# Fitting a minibinder to a Duganella DUF3597 protein

The target is a DUF3597 domain-containing protein from Duganella, and the sequence used here may be just one domain of it.

Target sequence: MQLTDVDVETILNDKAQHAGQPLNWRSSILDLLKLLDLDSSLQARKQLAQELHYSGDMENSASMNVWLHRQVMTKLAQNGGKVPADLRD

The starting design is a helical minibinder of 68 residues: SDEELEELIKALEEAEKKAPPKYRPAIRALIRALKAGLFSQKEIDTIRLVVMVFKDSPLFYQFLKKFQ

The site on the target is a hydrophobic surface that includes Ile11, Leu36, Leu38, Leu48, Val72 and Leu76, bordered by charged residues and the target's N-terminal loop. The starting binder meets it with helices 3 and 4.

All structures and binding effects described here are computed, and none has been measured in a laboratory. Each candidate carries one or two binder mutations and is compared with its parent, the best design so far, called the current lead.

## Helix 4 opposite target Leu48

Consider L59N. Relative to the starting design, predicted affinity is about the same. In helix 4, the binder's Leu59 rests against target Leu48, whereas the polar asparagine only grazes target Leu38, Ala44 and Leu48. New packing by binder Met52 and Phe54 may offset the loss. The starting design remains the current lead.

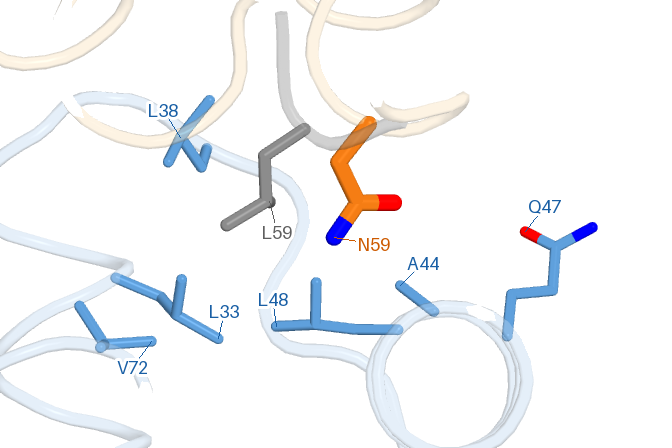
L59N, with the old side chain in gray, the new one in orange and target residues, including Leu38, Ala44 and Leu48, in blue. Dashes in these pictures mark polar contacts in a single prediction; the text goes by what most predictions agree on, which may be fewer bonds.

For L59A, the predicted effect on binding is also roughly neutral. Alanine loses target Leu48 and scarcely reaches target Leu38. The pose shifts, and binder Glu7 and Lys42 gain hydrogen bonds to target Thr4 and His18, respectively, which may compensate. The leucine stays.

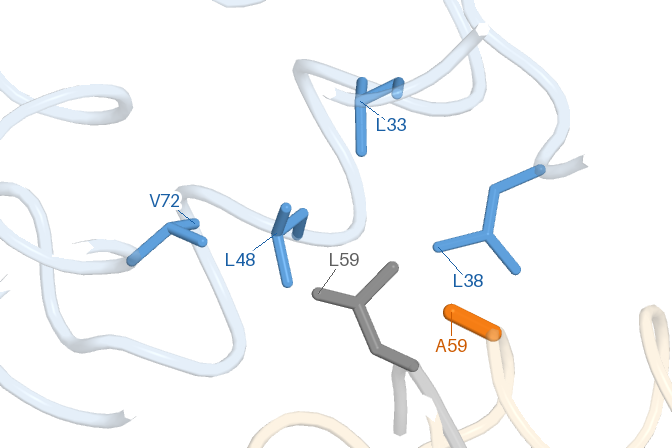
L59A beside target Leu33, Leu38, Leu48 and Val72.

With L59M, interaction with the target is predicted to be favored. Methionine keeps the contact with target Leu48 and adds target Leu38, probably because its long, flexible side chain can reach both. Helix 3 gains hydrophobic contacts too, although binder Pro58 leaves target Glu51. This candidate becomes the current lead.

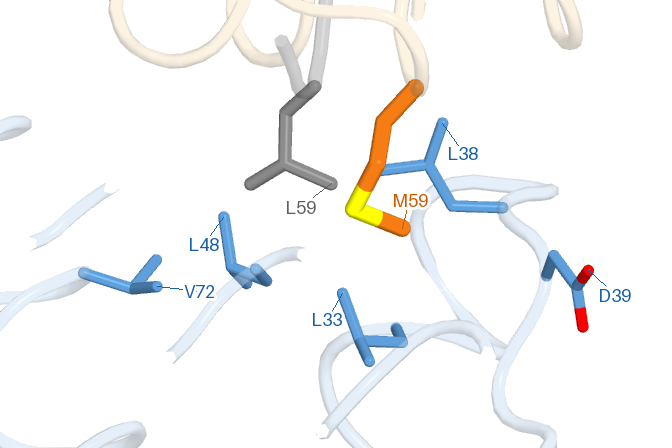
L59M among target Leu33, Leu38, Asp39, Leu48 and Val72.

## The central hydrophobic surface and its flanks

Swap in E7L and M52Q, and the design is predicted to bind far more weakly. Binder Met52 lies against target Leu3, Val6, Leu76 and Asn79. Glutamine adds a hydrogen bond to the backbone of target Leu3 but loses target Val6 and Leu76, while Leu7 in binder helix 1 reaches target Met1. A polar amide in an oily pocket is a plausible cause, though neither mutation is tested alone. Both are dropped.

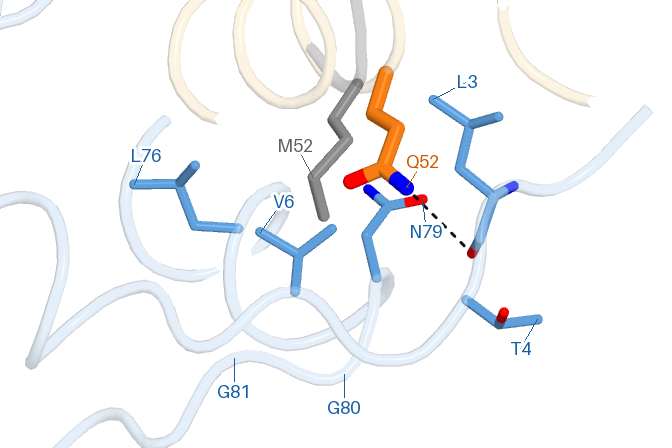
M52Q with target Leu3, Val6, Leu76 and Asn79 nearby.

Applied to the current lead, F63I is expected to disfavor binding. The ring of Phe63, in binder helix 4, covers target Leu38, which the shorter isoleucine hardly reaches. Binder Met59 loses that leucine as well, and new contacts at the target's N-terminus apparently do not make up the difference. Phe63 is retained.

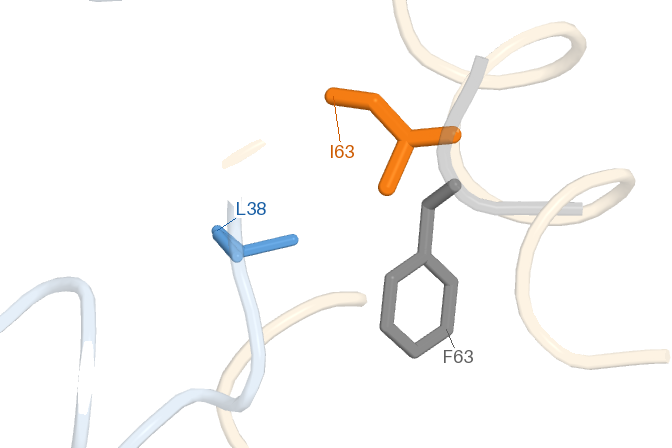
F63I next to target Leu38, with the old binder laid onto the new pose.

V53Y is predicted to be highly unfavorable for binding. Val53, in binder helix 3, sits against target Val72, Lys75 and Leu76. With tyrosine, the binder cannot be placed reliably, so there are no new contacts to interpret. The ring may simply be too large for the space, and the candidate is discarded.

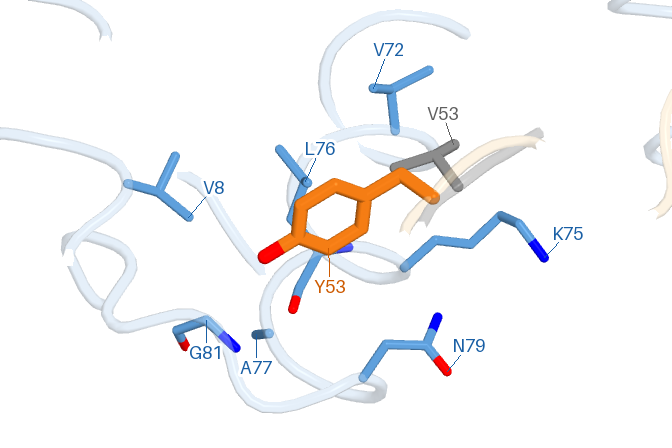
V53Y laid onto the earlier design's pose, near target Val72, Lys75 and Leu76.

Consider L49S. Against the current lead, predicted affinity falls sharply. Leu49 projects from binder helix 3 onto target Ile11, Leu12 and Leu36, and the serine variant yields no trustworthy arrangement of the complex. A small hydroxyl side chain presumably cannot stand in for this hydrophobic anchor. Leu49 stays.

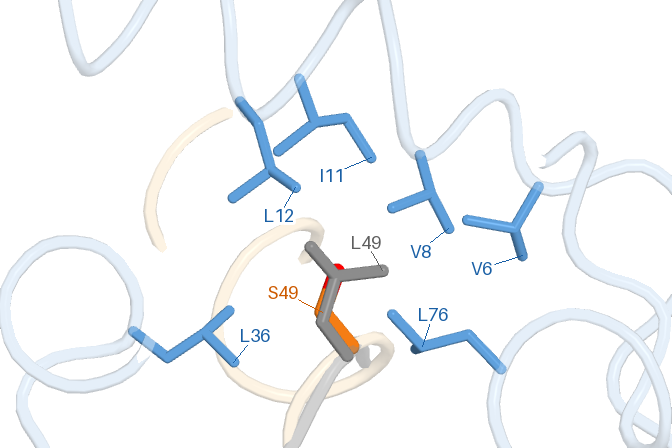
L49S facing target Ile11, Leu12, Leu36 and Leu76.

For F54I, the computed effect on binding is about neutral. Phe54, in binder helix 3, spans target Leu38, Leu48 and Val72, and isoleucine keeps only the first. Gains elsewhere, including binder Val50 against target Leu36, may balance the smaller footprint. The current lead keeps its phenylalanine.

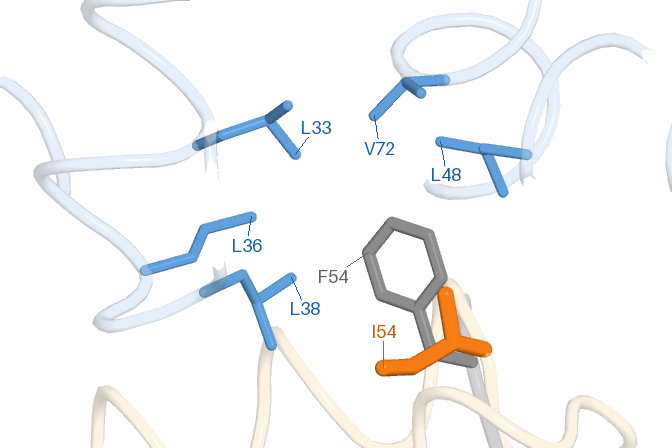
F54I among target Leu33, Leu36, Leu38, Leu48 and Val72.

With L8W and R48F together, interaction with the target is predicted to be disfavored. In binder helix 1, Trp8 leans on target Met1 and Leu3, where leucine made little contact. In helix 3, Phe48 gives up the arginine's contact with target Val6 and only brushes target Leu3. Two bulky rings may fit poorly around this loop, but their effects cannot be separated. Neither is kept.

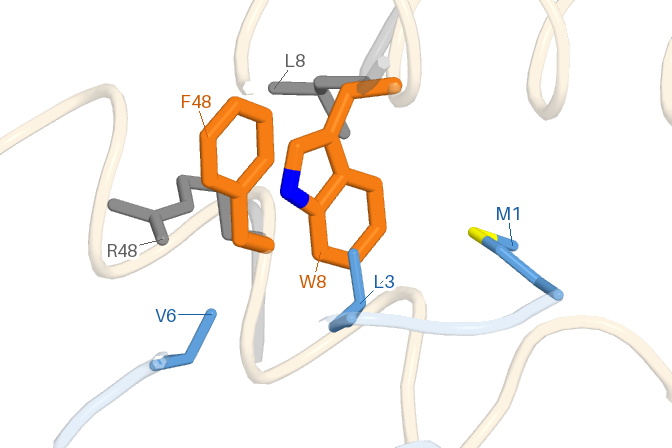
L8W and R48F beside target Met1, Leu3 and Val6.

Swap in E7D and M59S, and the result is a weaker binder in the prediction. Binder position 7 stays at the fringe of target Leu3 and Thr4. Binder Ser59 trades packing against target Leu38 and Leu48 for a hydrogen bond to target Glu51. The lost packing is the likelier cause, although the pair does not prove it. The current lead is unchanged.

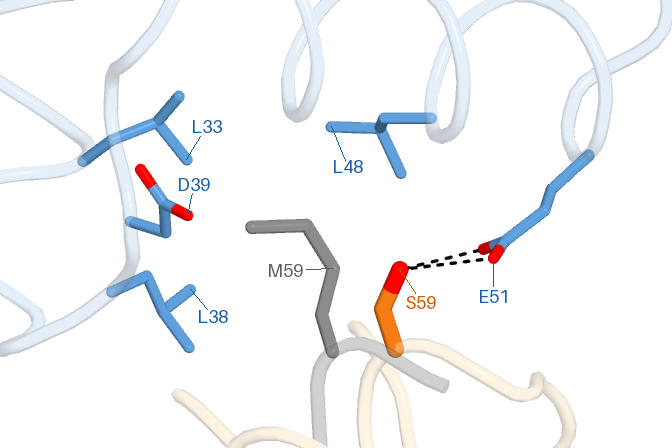
M59S near target Leu38, Leu48 and Glu51.

## Around the rim of the site

Applied to the current lead, R48I is predicted to favor binding. Both side chains contact target Val6, but isoleucine does so without bringing a charge to a nonpolar patch, which may explain the gain. Binder Glu7, Val51 and Met52 also pick up target Leu3, Met1 and Gly80, respectively. The mutation is carried forward.

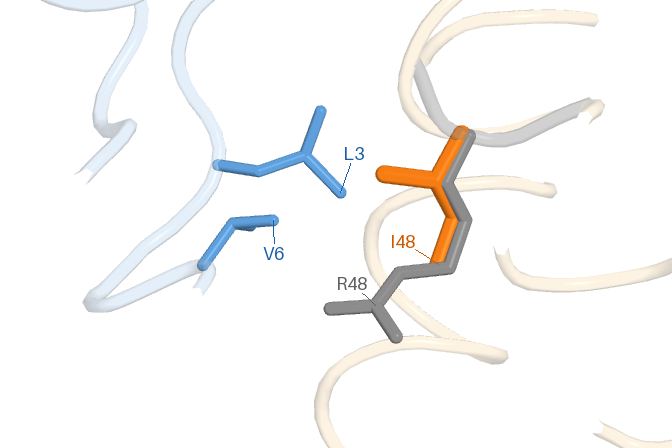
R48I alongside target Leu3 and Val6.

The pair E3K and K66N is computed to be favorable for binding. In binder helix 1, Lys3 just reaches target Thr4, where glutamate had no lasting contact. In helix 4, Asn66 replaces a salt bridge to target Asp37 with a hydrogen bond to that residue's backbone. These contacts do not clearly explain the gain or assign it to either mutation. Both join the current lead.

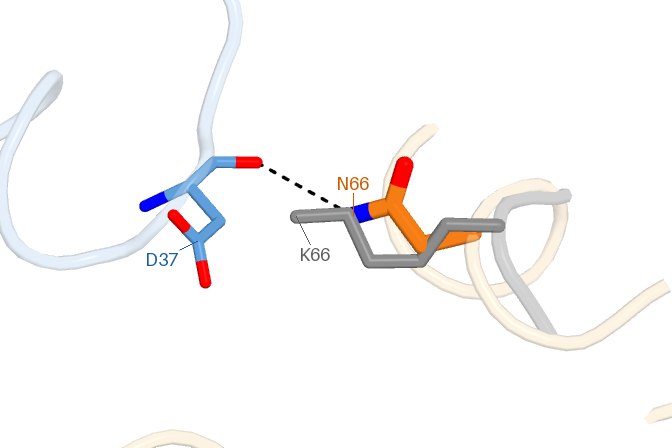
K66N opposite target Asp37.

Consider V53G. Relative to the current lead, predicted affinity rises. Glycine surrenders the valine's packing against target Val72, Lys75 and Leu76, so local contacts do not account for the result. Elsewhere, binder Lys42 gains a backbone hydrogen bond with target Lys15 and binder Pro58 meets target Glu51, while some other helix 3 contacts lapse. Less bulk may let the helix settle differently, which would also fit the tyrosine result. Gly53 is adopted.

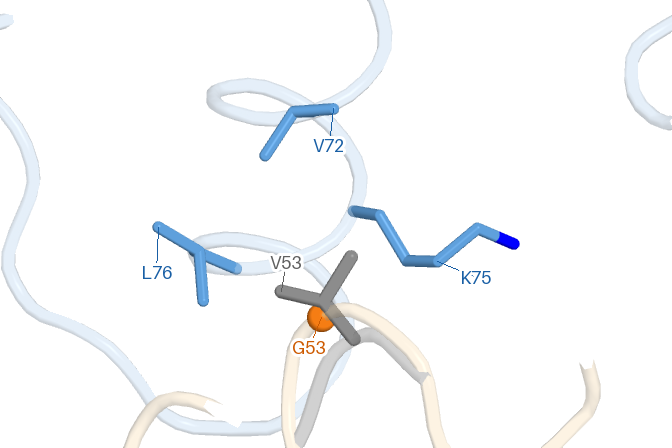
V53G facing target Val72, Lys75 and Leu76.

For K3E with A11L, the predicted effect on binding is unfavorable. In binder helix 1, Leu11 lies along target Met1, Gln2 and Leu3, a stretch that alanine only skimmed. However, Glu3 loses the hydrogen bond that binder Lys3 now makes to target Thr4, and the bond between binder Lys42 and target Lys15 also goes. Those losses may outweigh the added packing, and the pair is set aside.

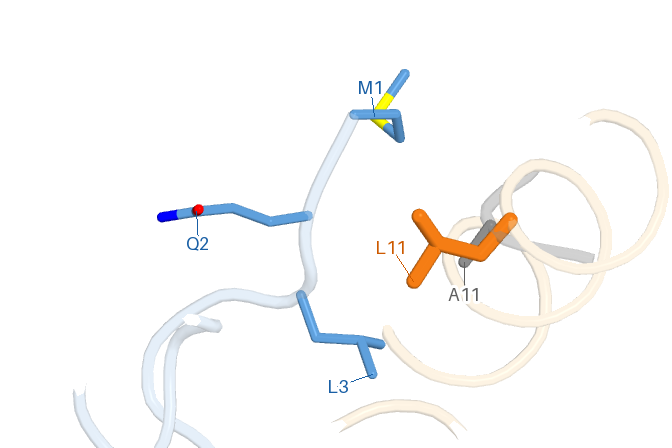
A11L along target Met1, Gln2 and Leu3.

## The binding faces of helices 3 and 4

With M59F, interaction with the target is predicted to be strongly disfavored. In the current lead, binder Met59 contacts target Leu33 and Leu48. Phenylalanine keeps both and adds target Leu38 and Ala44, while binder Pro58 loses target Glu51. The broader contact does not explain so large a drop, but a rigid ring may wedge helix 4 out of place where methionine can bend. Met59 stays.

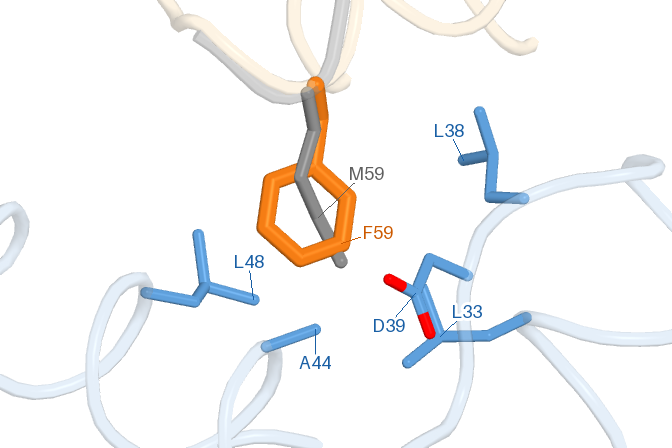
M59F among target Leu33, Leu38, Ala44 and Leu48.

Swap in V50G, and the design is expected to bind more weakly. Val50, in binder helix 3, touches target Leu38, whereas glycine has no stable contact. Binder Met59 gains target Leu38 but loses target Leu33. Removing the valine probably leaves a gap in the hydrophobic packing, and the candidate is not taken forward.

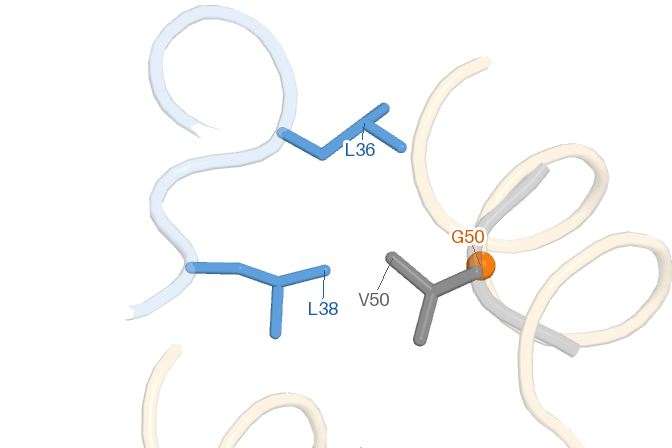
V50G next to target Leu36 and Leu38.

Applied to the current lead, L49F is predicted to disfavor binding greatly. The ring retains the leucine's contacts with target Ile11, Leu12 and Leu36 and extends to target Val8 and Leu76, while binder Lys42 loses its bond to target Lys15. Read alongside L49S, this suggests a pocket that needs filling but is easily overfilled. The leucine is kept.

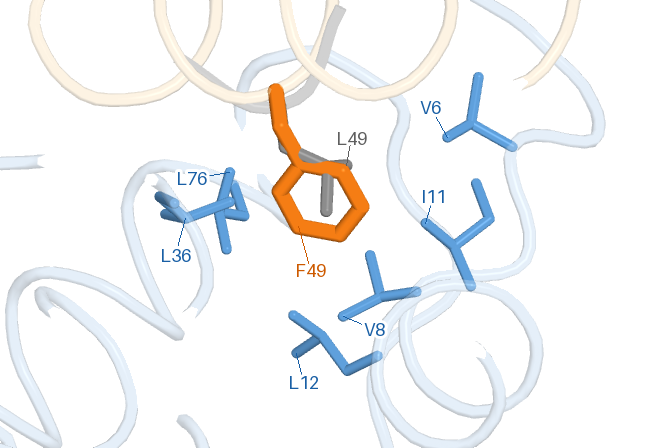
L49F surrounded by target Val8, Ile11, Leu12, Leu36 and Leu76.

G53V with M59L, which restores two starting residues, is computed to be unfavorable for binding. Binder Val53 regains target Val72, Lys75 and Leu76, while binder Leu59 holds target Leu48 but loses target Leu33. The bond from binder Lys42 to target Lys15 again disappears. The result agrees with the earlier single mutations at these positions, and Gly53 and Met59 remain.

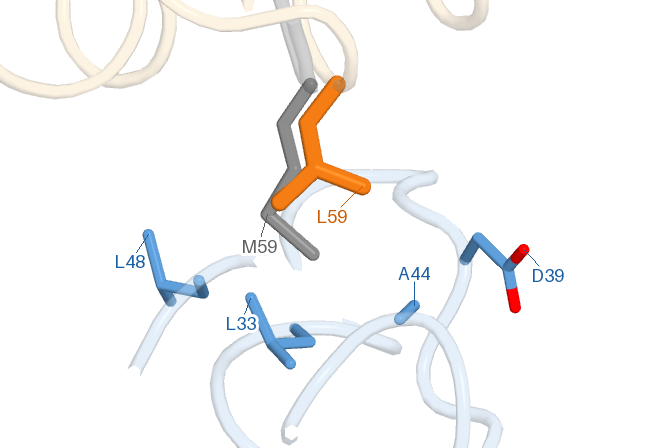
M59L near target Leu33, Asp39, Ala44 and Leu48.

Consider K10R with P58K. Compared with the current lead, predicted affinity is raised. Position 10 in binder helix 1 has no persistent target contact before or after. In helix 4, Pro58 rested on target Glu51, whereas Lys58 makes a backbone hydrogen bond with it and lies against target Gln47. Unlike proline, lysine has a backbone NH to donate, which may help, though the mutation is not isolated. Binder Ser57 and Asn66 lose their hydrogen bonds to the target. Both mutations are kept.

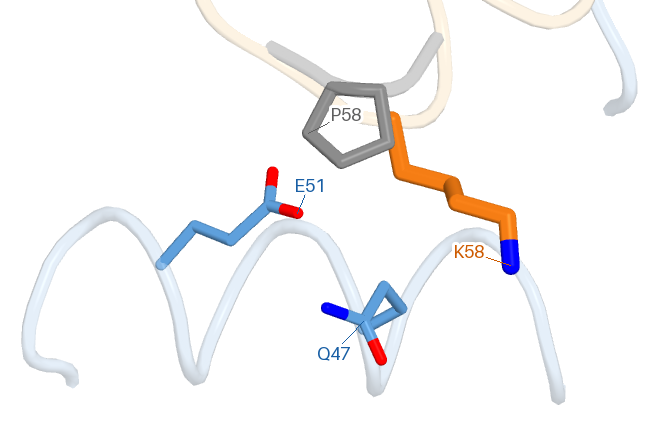
P58K beside target Gln47 and Glu51.

## The interface as a whole

This last candidate is the best overall and is predicted to bind far better than the starting design. It carries E3K, K10R, R48I, V53G, P58K, L59M and K66N.

Final sequence: SDKELEELIRALEEAEKKAPPKYRPAIRALIRALKAGLFSQKEIDTIILVVMGFKDSKMFYQFLKNFQ

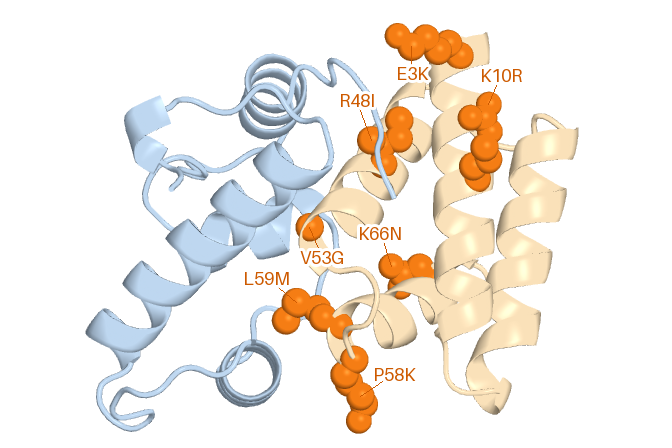
The whole final complex, with the target in pale blue, the binder in pale orange and the side chains that differ from the start as orange spheres.

The predictions favor a hydrophobic face on binder helices 3 and 4 with carefully sized side chains. Position 49 does best with leucine against target Ile11, Leu12 and Leu36. Position 59 favors a flexible methionine, which finally spans target Leu33, Leu38, Ala44 and Leu48. Binder Val50 and Phe63 cover target Leu38, and binder Ile48 suits target Leu3 and Val6. Binder Met52 appears valuable between the target's N-terminal loop and its Leu76, although the evidence comes from a paired mutation. Position 54 tolerates phenylalanine or isoleucine, while position 53 prefers glycine among the residues tried.

At the edges, the favored design makes hydrogen bonds from binder Lys3 and Glu7 to target Thr4, from binder Thr46 to target Lys15, and from binder Lys58 to target Glu51, though their separate contributions are unknown.

The predictions argue against aromatic rings at binder positions 49, 53 and 59, against a small polar residue at 49, and against trimming 50 or 63. They favor a good fit over sheer contact, since a side chain can touch more of this target and still lower the predicted affinity.